Designing a minibinder for an archaeal NUDIX protein

The site on this NUDIX domain-containing protein, from a Candidatus Pacearchaeota archaeon, mixes arginines, lysines and acidic residues with exposed tyrosine and leucine side chains. A binder has to cover the nonpolar patches without stranding the charged groups between them, which give up water as the surfaces meet. The candidate here is a helical minibinder of 63 residues. All structures and changes in binding below come from computation, not measurement.

Target sequence: MKTIISISDEQITGEKVVFPDKFSERKAARAVLIDSVGKIAILEISKYNYHKLPGGGVEDEENIIETLKRELLEETGCTANIIRELGKTIEYKSKYPQKQESFVYVCSVIEKKQSFNFTKEEKEQGFVLKWFDLNEAIRVLENDKPELYDLKFIRLRDLSILKEYARSIQDRNILLQ

Starting binder: MRRNMSREEVLDEMRRLMEELGMMPEEAETLMEYLRKLLANLTPEAANEVLEDFAEHMKFYRQ

Predicted structure:
């Protein structure tokens, strides 16, 4: 899978850091999830005033596709088709230290079940699902101004995913001329 | 309250947070090894600040 972006502390804080000897490793699945009218699923988090794409880390003995489908159902209430791979992102968070690889898919909604399964923490943070046109989705992430270390990674990661999706659509349109 | 924890108590609380999240054992051990080294030379006040940062990270761990 193509790497969309690798993000480290220097890109987030502007400070050079010594890389740790080891990073704990996580894998995650994320989606550009598109509904029947072409809008993209974005989670809006009111407690911290930020936005993110649906997705999350692998649990137990899940494979990546199982994780993707579980996270989409939990966070968007949707079942979905996987249309294609978009790419992966890598976050090197030296502060913990943690390396997270996110595997990103373009998905289309099959069914909106209106039954979310947010965790206690997500409910307390005020997670709300919104649907935006692509340009609006990019704008809302561009306008986020998070102060927390983790949220700065999330913003750059998910903004890079959306821009890669936008670029990939333009490339496909050119090929079909 | 979590204030005035010793460095050892801070490490115990960090382990508890990892367990609460169901973190994989290999990942948890890697983090604990790093955290022990990080805290070894800190005052209790600095260690408690690291704990607060760590607890904040745990809020976003699954994102």
């Amino acid at each position: 899978m193509k790497t969309i972006i690798s993000i480290s502390d220097e890109q987030i804080t502007g400070e050079k850091v010594v890389f740790p000897d080891k990073f704990s490793e996580r894998k995650a699945a994320r989606a550009v999830l598109i509904d029947s009218v072409g809008k993209i699923a974005i989670l809006e988090i009111s407690k911290y005033n930020y936005h993110k794409l649906p997705g999350g880390g692998v649990e137990d003995e899940e494979n990546i596709i199982e994780t993707l489908k579980r996270e989409l159902l939990e966070e968007t209430g949707c079942t979905a088709n996987i249309i294609r791979e978009l790419g992966k992102t890598i976050e090197y968070k030296s502060k913990y230290p943690q390396k997270q690889e996110s595997f990103v898919y373009v998905c289309s909604v099959i069914e909106k079940k209106q039954s979310f399964n947010f965790t206690k923490e997500e409910k307390e943070q005020g997670f709300v699902l919104k649907w935006f046109d692509l340009n609006e989705a990019i704008r809302v992430l561009e306008n986020d101004k998070p102060e927390l270390y983790d949220l700065k990674f999330i913003r750059l990661r998910d903004l890079s995913i959306l821009k890669e999706y936008a670029r990939s659509i333009q490339d496909r349109n050119i090929l079909l001329q | 309250m979590r204030r005035n924890m010793s460095r050892e108590e801070v490490l115990d609380e960090m382990r508890r947070l990892m367990e609460e999240l169901g973190m994989m054992p290999e990942e948890a051990e890697t983090l604990m090894e790093y955290l022990r080294k990080l805290l070894a030379n800190l005052t209790p006040e600095a260690a408690n600040e690291v704990l607060e940062d760590f607890a904040e990270h745990m809020k976003f761990y699954r994102q």

At the start, the binder's second helix lays E27, T30, L31 and Y34 across target K22, S24, R26, Y96 and P97. Its third helix brings D53 to target K95, H57 to Y96 and D150, and F60 to a patch around Y48 and L151. A short tail, Y61 to Q63, finishes the chain. Each step makes one or more swaps in the binder and is compared with the running best, which at first is the starting design.

Step 1. With E27N/D53S/F60W/R62T, the design is predicted to bind worse. Beforehand, binder E27 rests against target R26, D53 and R62 form salt bridges with target K95 and E59, and F60 sits among Y48, Y50, L148, D150 and L151. The variant cannot be placed reliably on the target, so its new contacts are unknown. Removing ion pairs and enlarging a closely surrounded ring could both cost something, but the swaps cannot be judged separately. The start remains the running best.

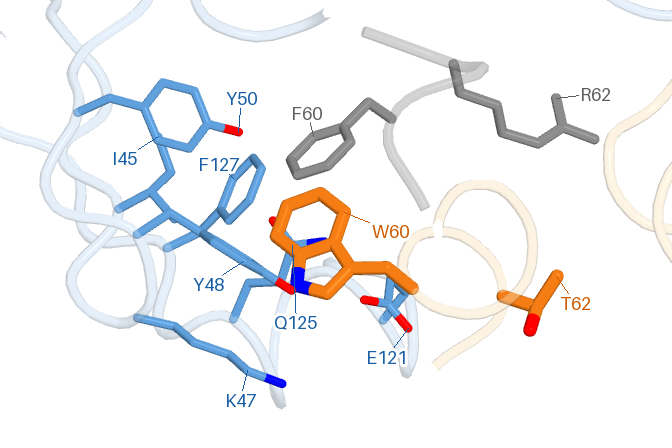
F60W and R62T, with the variant laid onto the earlier pose near target Y48, Y50, E121 and Q125; old side chains are gray, new ones orange and target residues blue. Throughout, dashed lines are the polar contacts of just the one model drawn; the text follows the consensus of the predictions, so the two can differ.

Step 2. R62H, in the tail, leaves computed binding about the same. The arginine's salt bridge to target E59 gives way to a histidine that only grazes R26, G56 and G57, and binder Q63 loses contact with target I154. The bridge seems to be worth little, perhaps because water competes well for both charges. The swap is not kept.

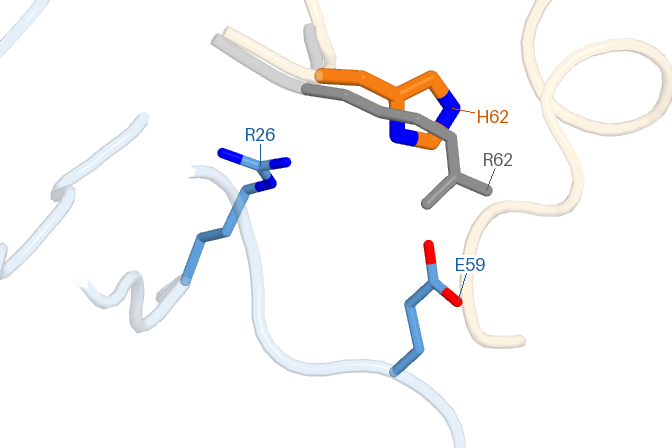
R62H beside target R26 and E59.

Step 3. Computed binding goes down with T30S/H57W/K59N/R62H. In the running best, binder T30 touches target K22 and S24, H57 lies against Y96 and hydrogen-bonds to D150, K59 makes a backbone hydrogen bond with Q125, and R62 pairs with E59. No dependable pose emerges for the variant. Since R62H alone makes little difference, suspicion falls on the other swaps or on the combination, and the set is dropped.

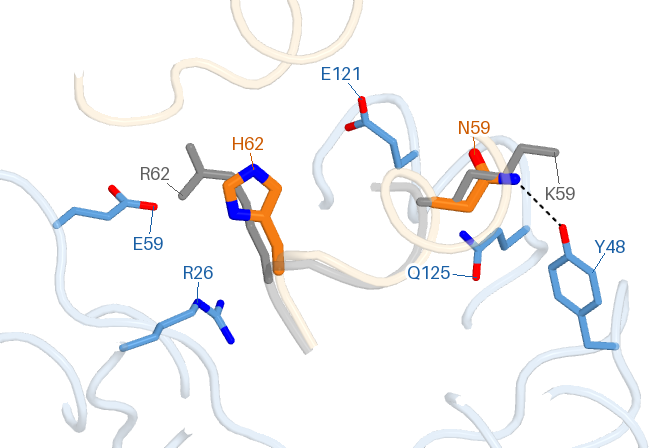
R62H and K59N, with target R26, Y48, E59, E121 and Q125.

Step 4. D53F, on the third helix, is predicted to bind worse. The aspartate forms a salt bridge with target K95, and phenylalanine has no charge to offer the lysine. Although target Y96 and Y149 are nearby, the variant's placement is too uncertain to show the ring finding either. The likely reading is that this spot suits a small acid better than a bulky hydrocarbon, and D53 stays.

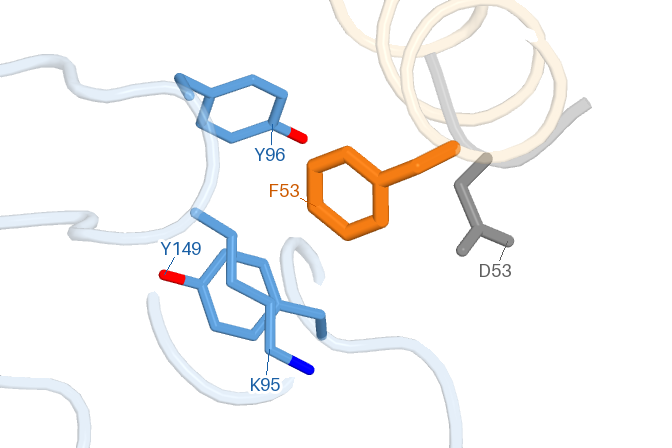
D53F near target K95, Y96 and Y149.

Step 5. F60V sends computed binding far down. The phenylalanine at the end of the third helix contacts target Y48, Y50, L148, D150 and L151, whereas the valine variant has no trustworthy pose. Valine is also hydrophobic, but it is short and branches close to the backbone, so it probably cannot span this patch. The size of the loss from a single swap suggests that F60 is an anchor, and it is retained.

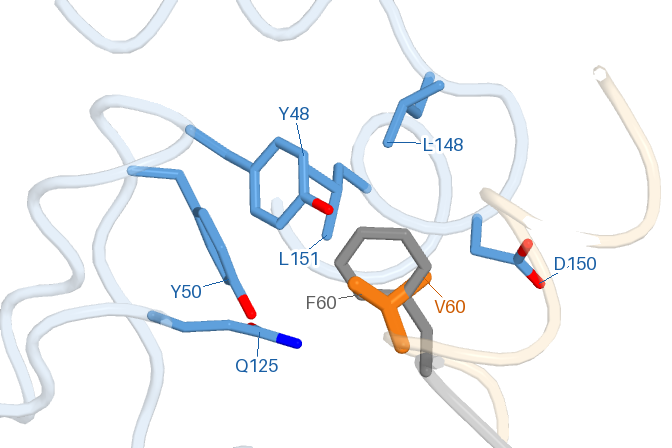
F60V among target Y48, Y50, L148, D150 and L151.

Step 6. The combination M24L/E27R/E56D/Y61R is predicted to bind worse. Binder M24 and E56 only brush target D60 and L148, respectively, while E27 and Y61 both lean on target R26, Y61 adding a backbone hydrogen bond. The new arginines would put positive charge beside that target arginine, which is a plausible source of repulsion. With no reliable structure and no swap tested alone, this remains a guess. None is carried forward.

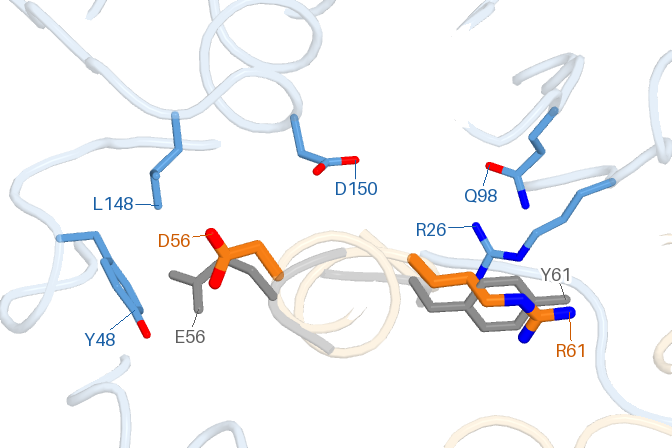
Y61R and E56D, with target R26, Y48, Q98, L148 and D150.

Step 7. Computed binding is essentially unchanged by P44S. The position lies at the beginning of the third helix, and neither proline nor serine keeps up any contact with the target. Both residues are common at the start of a helix, which may be why the exchange is tolerated. The running best keeps its proline.

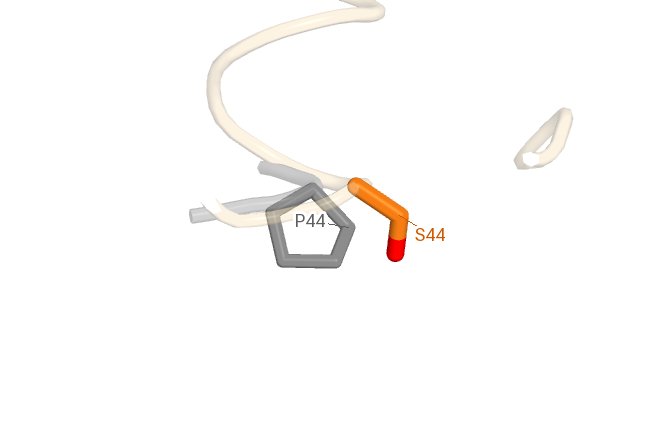
P44S, with no target residue close enough to be drawn.

Step 8. H57V makes computed binding go down. Histidine at this third-helix position both touches target Y96 and hydrogen-bonds to D150. The valine variant settles into no convincing pose. Its side chain cannot form hydrogen bonds, so the result suggests that this part of the target needs a polar partner. The swap is discarded.

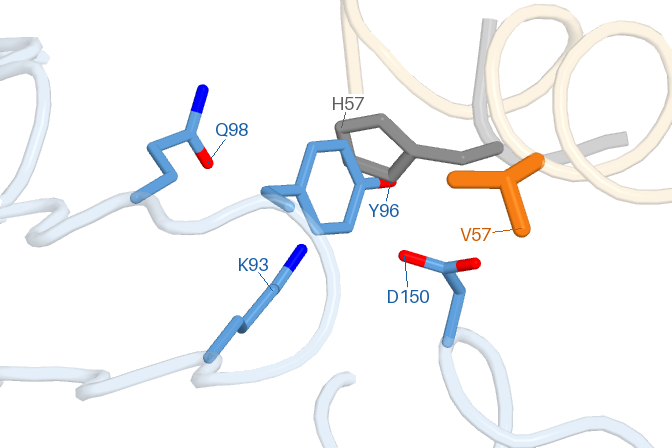
H57V near target K93, Y96, Q98 and D150.

Step 9. Q63D, at the binder's last residue, is predicted to bind better. The glutamine hydrogen-bonds to target Y50, makes backbone hydrogen bonds with R30 and R157, and touches K52 and I154. Aspartate gives up the Y50 bond but forms salt bridges with R30, K52 and R157. Its backbone hydrogen bonds are now with R26 and R30, and it still touches I154. A carboxylate suits this basic cluster, and the attraction apparently outweighs the like charge of nearby target E91. This design becomes the running best.

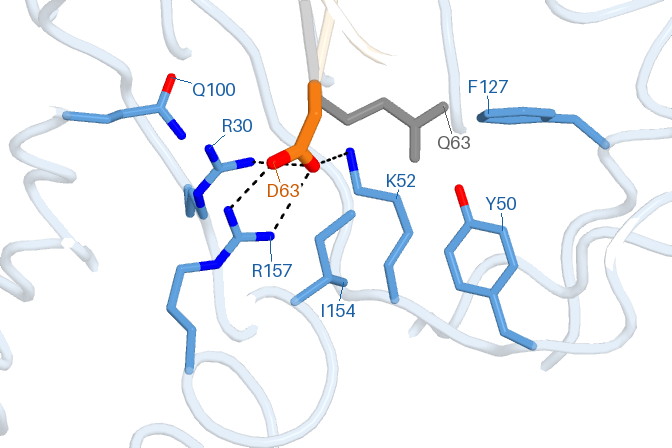
Q63D among target R30, Y50, K52, I154 and R157.

Step 10. Computed binding goes up with L21Q/T30V/L31T/Y34F. Position 21, on the first helix, has no lasting target contact before or after. On the second helix, V30 meets target K22 and S24 as threonine did, T31 skims S24, Y96 and P97 as leucine did, and F34 keeps the tyrosine's place against Y96 and P97. Elsewhere, binder E27 gains contact with target S24, and K59 with E121. Shedding hydroxyls at 30 and 34 may make those residues easier to bury, but the contacts hardly explain the gain and no swap can claim it alone. All four enter the running best.

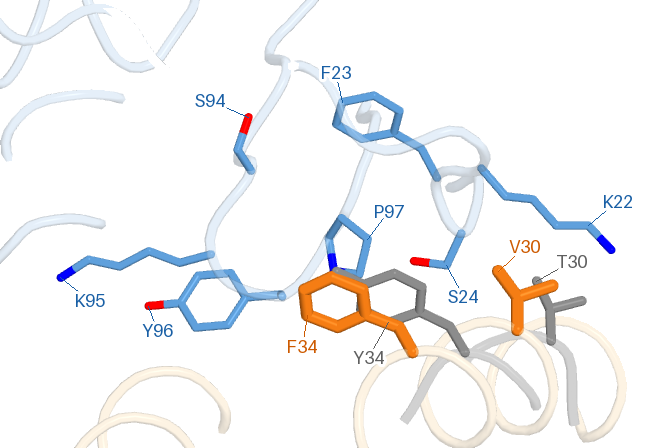
Y34F and T30V, with target K22, F23, S24, Y96 and P97.

Step 11. The F34M variant is predicted to bind worse. Phenylalanine rests on target Y96 and P97, while methionine keeps P97 but trades Y96 for F23 and S24. Binder V30 loses K22 and S24, and E27 loses S24, although M24 picks up target D60. A flat ring, whether tyrosine or phenylalanine, seems to seat the second helix better than a flexible chain does. F34 stays.

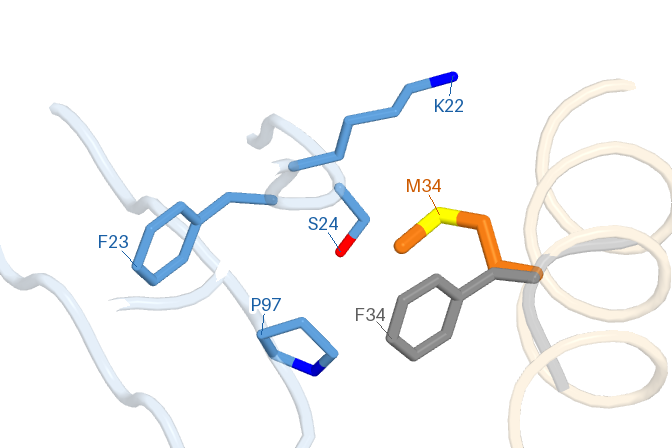
F34M, with the old binder laid onto the new pose, near target K22, F23, S24 and P97.

Step 12. With D63F, computed binding goes down sharply. The salt bridges to target R30, K52 and R157 disappear, and the ring lies against E122, Q125 and F127 instead, with backbone hydrogen bonds to R30 and R157. Other contacts go too: binder F34 leaves target Y96, F60 leaves Y50, and R62 loses its bridge to E59. The new packing seems a poor substitute for charge pairing, and accommodating the ring may pull the rest of the binder out of place. The aspartate is kept.

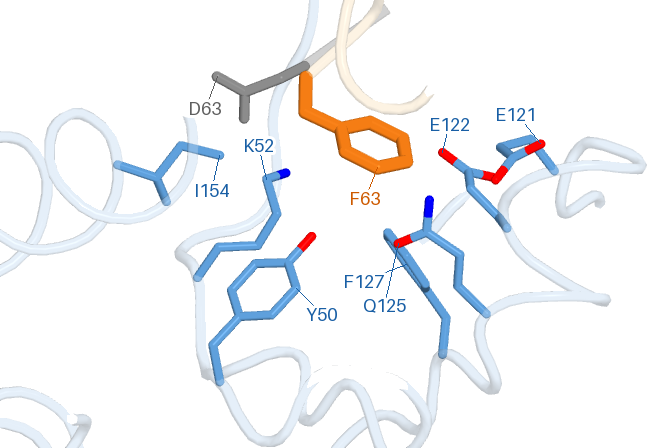
D63F, with target Y50, K52, E122, Q125 and F127.

Step 13. D63Q, which restores the starting residue, is predicted to bind worse. Glutamine recovers its hydrogen bond to target Y50, touches K52 and keeps a backbone bond with R30, but the aspartate's salt bridges and its contact with I154 are gone. This mirrors step 9 with a different second helix, and supports the inference that negative charge matters here beyond polarity alone. D63 remains.

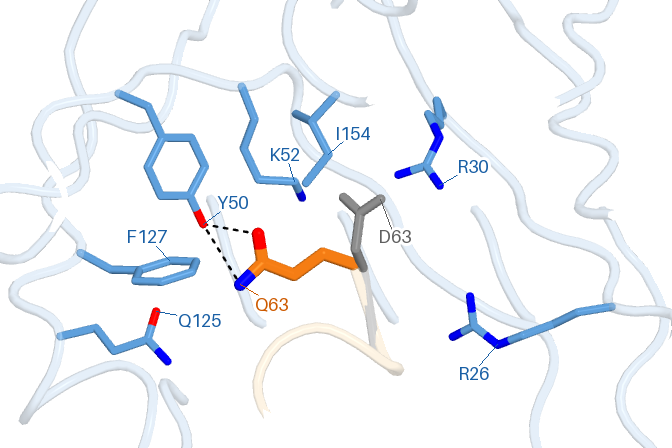
D63Q near target R26, R30, Y50, K52 and I154.

Step 14. Computed binding goes down for F60Y. Tyrosine still contacts target Y48, L148, D150 and L151, but loses Y50. Its added hydroxyl gains no hydrogen bond with the target and may nudge the ring out of position. Taken with F60V, this suggests that the patch favors a full ring without a polar tip. Phenylalanine stays in the running best.

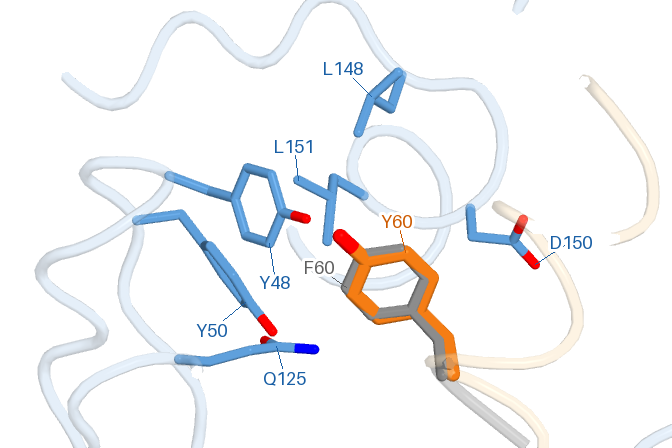
F60Y among target Y48, Y50, L148, D150 and L151.

Step 15. S6T/T31I/Y61H/R62G is predicted to bind far worse. Binder S6 has no regular target contact, and T31 only skims S24, Y96 and P97. In the tail, Y61 lies against target R26, and both Y61 and R62 make backbone hydrogen bonds with it. R62 also pairs with E59, while sitting near the like charge of R70. The variant cannot be positioned with any confidence. Glycine might loosen the tail that presents D63, but the cause cannot be isolated, and the set is dropped.

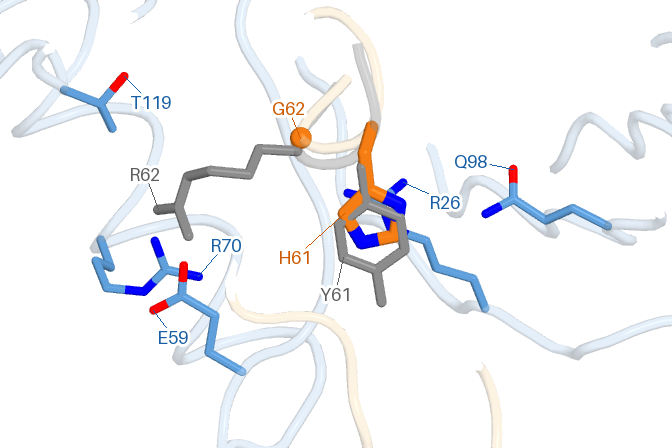
R62G and Y61H, with target R26, E59, R70, Q98 and T119.

Step 16. H57N makes computed binding go far up. Histidine touches target Y96 and D150 and hydrogen-bonds to D150. Asparagine instead nestles against Y149 and D150 and hydrogen-bonds to the backbone of both. The second helix gains as well: binder E27 hydrogen-bonds to target Q98, and T31 now touches Y96 and bonds to its backbone, though K59 loses E121. A compact amide probably meets the target's main chain in a way that the histidine ring does not and the valine of step 8 cannot, letting the binder settle more closely. This is the new running best.

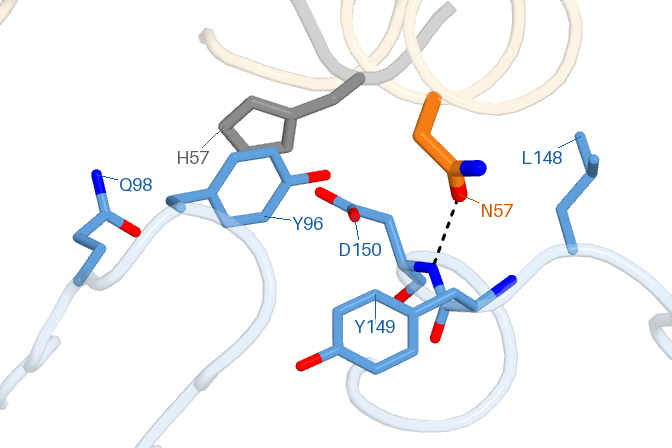
H57N beside target Y96, Q98, L148, Y149 and D150.

Step 17. After E27H/V30L/L35A/Y61I, the design is predicted to bind far worse. H27 still touches target S24 but lacks the glutamate's hydrogen bond to Q98. L30 adds F23 to the valine's contacts with K22 and S24, and A35 loses the leucine's faint touch on K95. I61 rests on Y96, without the tyrosine's backbone bond to R26. Binder F34 gains target S94, and D63 gains backbone bonds with Q100 and R157, but D63 loses its bond to R26 and its salt bridges to R30 and K52. A displaced tail could account for much of the loss, though no single swap can be blamed. The set is not kept.

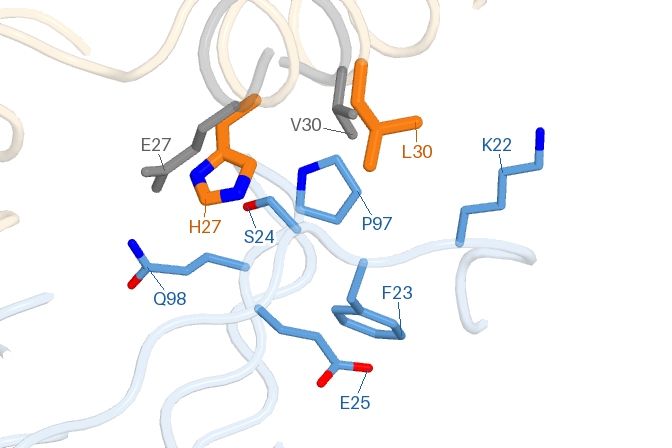
V30L and E27H, with target K22, F23, S24, P97 and Q98.

The best design overall is the one from step 16, carrying L21Q/T30V/L31T/Y34F/H57N/Q63D. It is predicted to bind far better than the start, and its modelled interface is a confident one.

Final binder: MRRNMSREEVLDEMRRLMEEQGMMPEEAEVTMEFLRKLLANLTPEAANEVLEDFAENMKFYRD

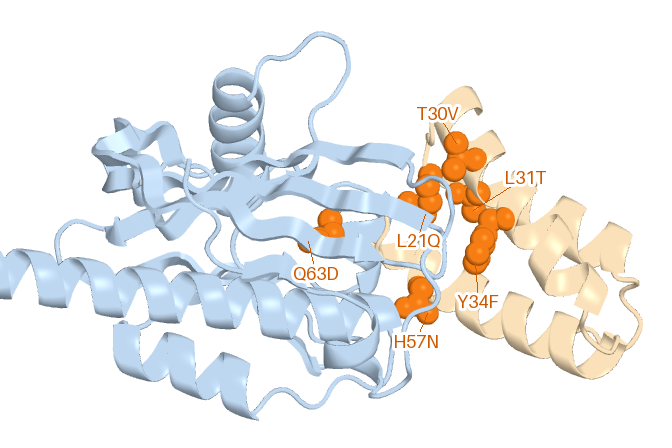
The whole final complex, with the target pale blue, the binder pale orange and the side chains that differ from the start as orange spheres.

For this target, the predictions favor an interface built around binder positions 57, 60 and 63. Position 57 needs a small amide that can bond to the backbone of target Y149 and D150. Position 60 needs phenylalanine for the patch formed by Y48, Y50, L148 and L151. Position 63 needs a carboxylate facing R30, K52 and R157, on a tail held by backbone bonds to R26. Support comes from an acid at 53 for target K95 and an aromatic ring at 34 over P97. The final model also has binder E27 and T31 bonding to target Q98 and Y96, V30 against K22 and S24, and F54 and M58 against Y96, though none of these is tested alone. Positions 44 and 62 each tolerate the one swap tried singly. The predictions disfavor a neutral residue at 63, valine at 57, valine or tyrosine at 60, phenylalanine at 53 and methionine at 34.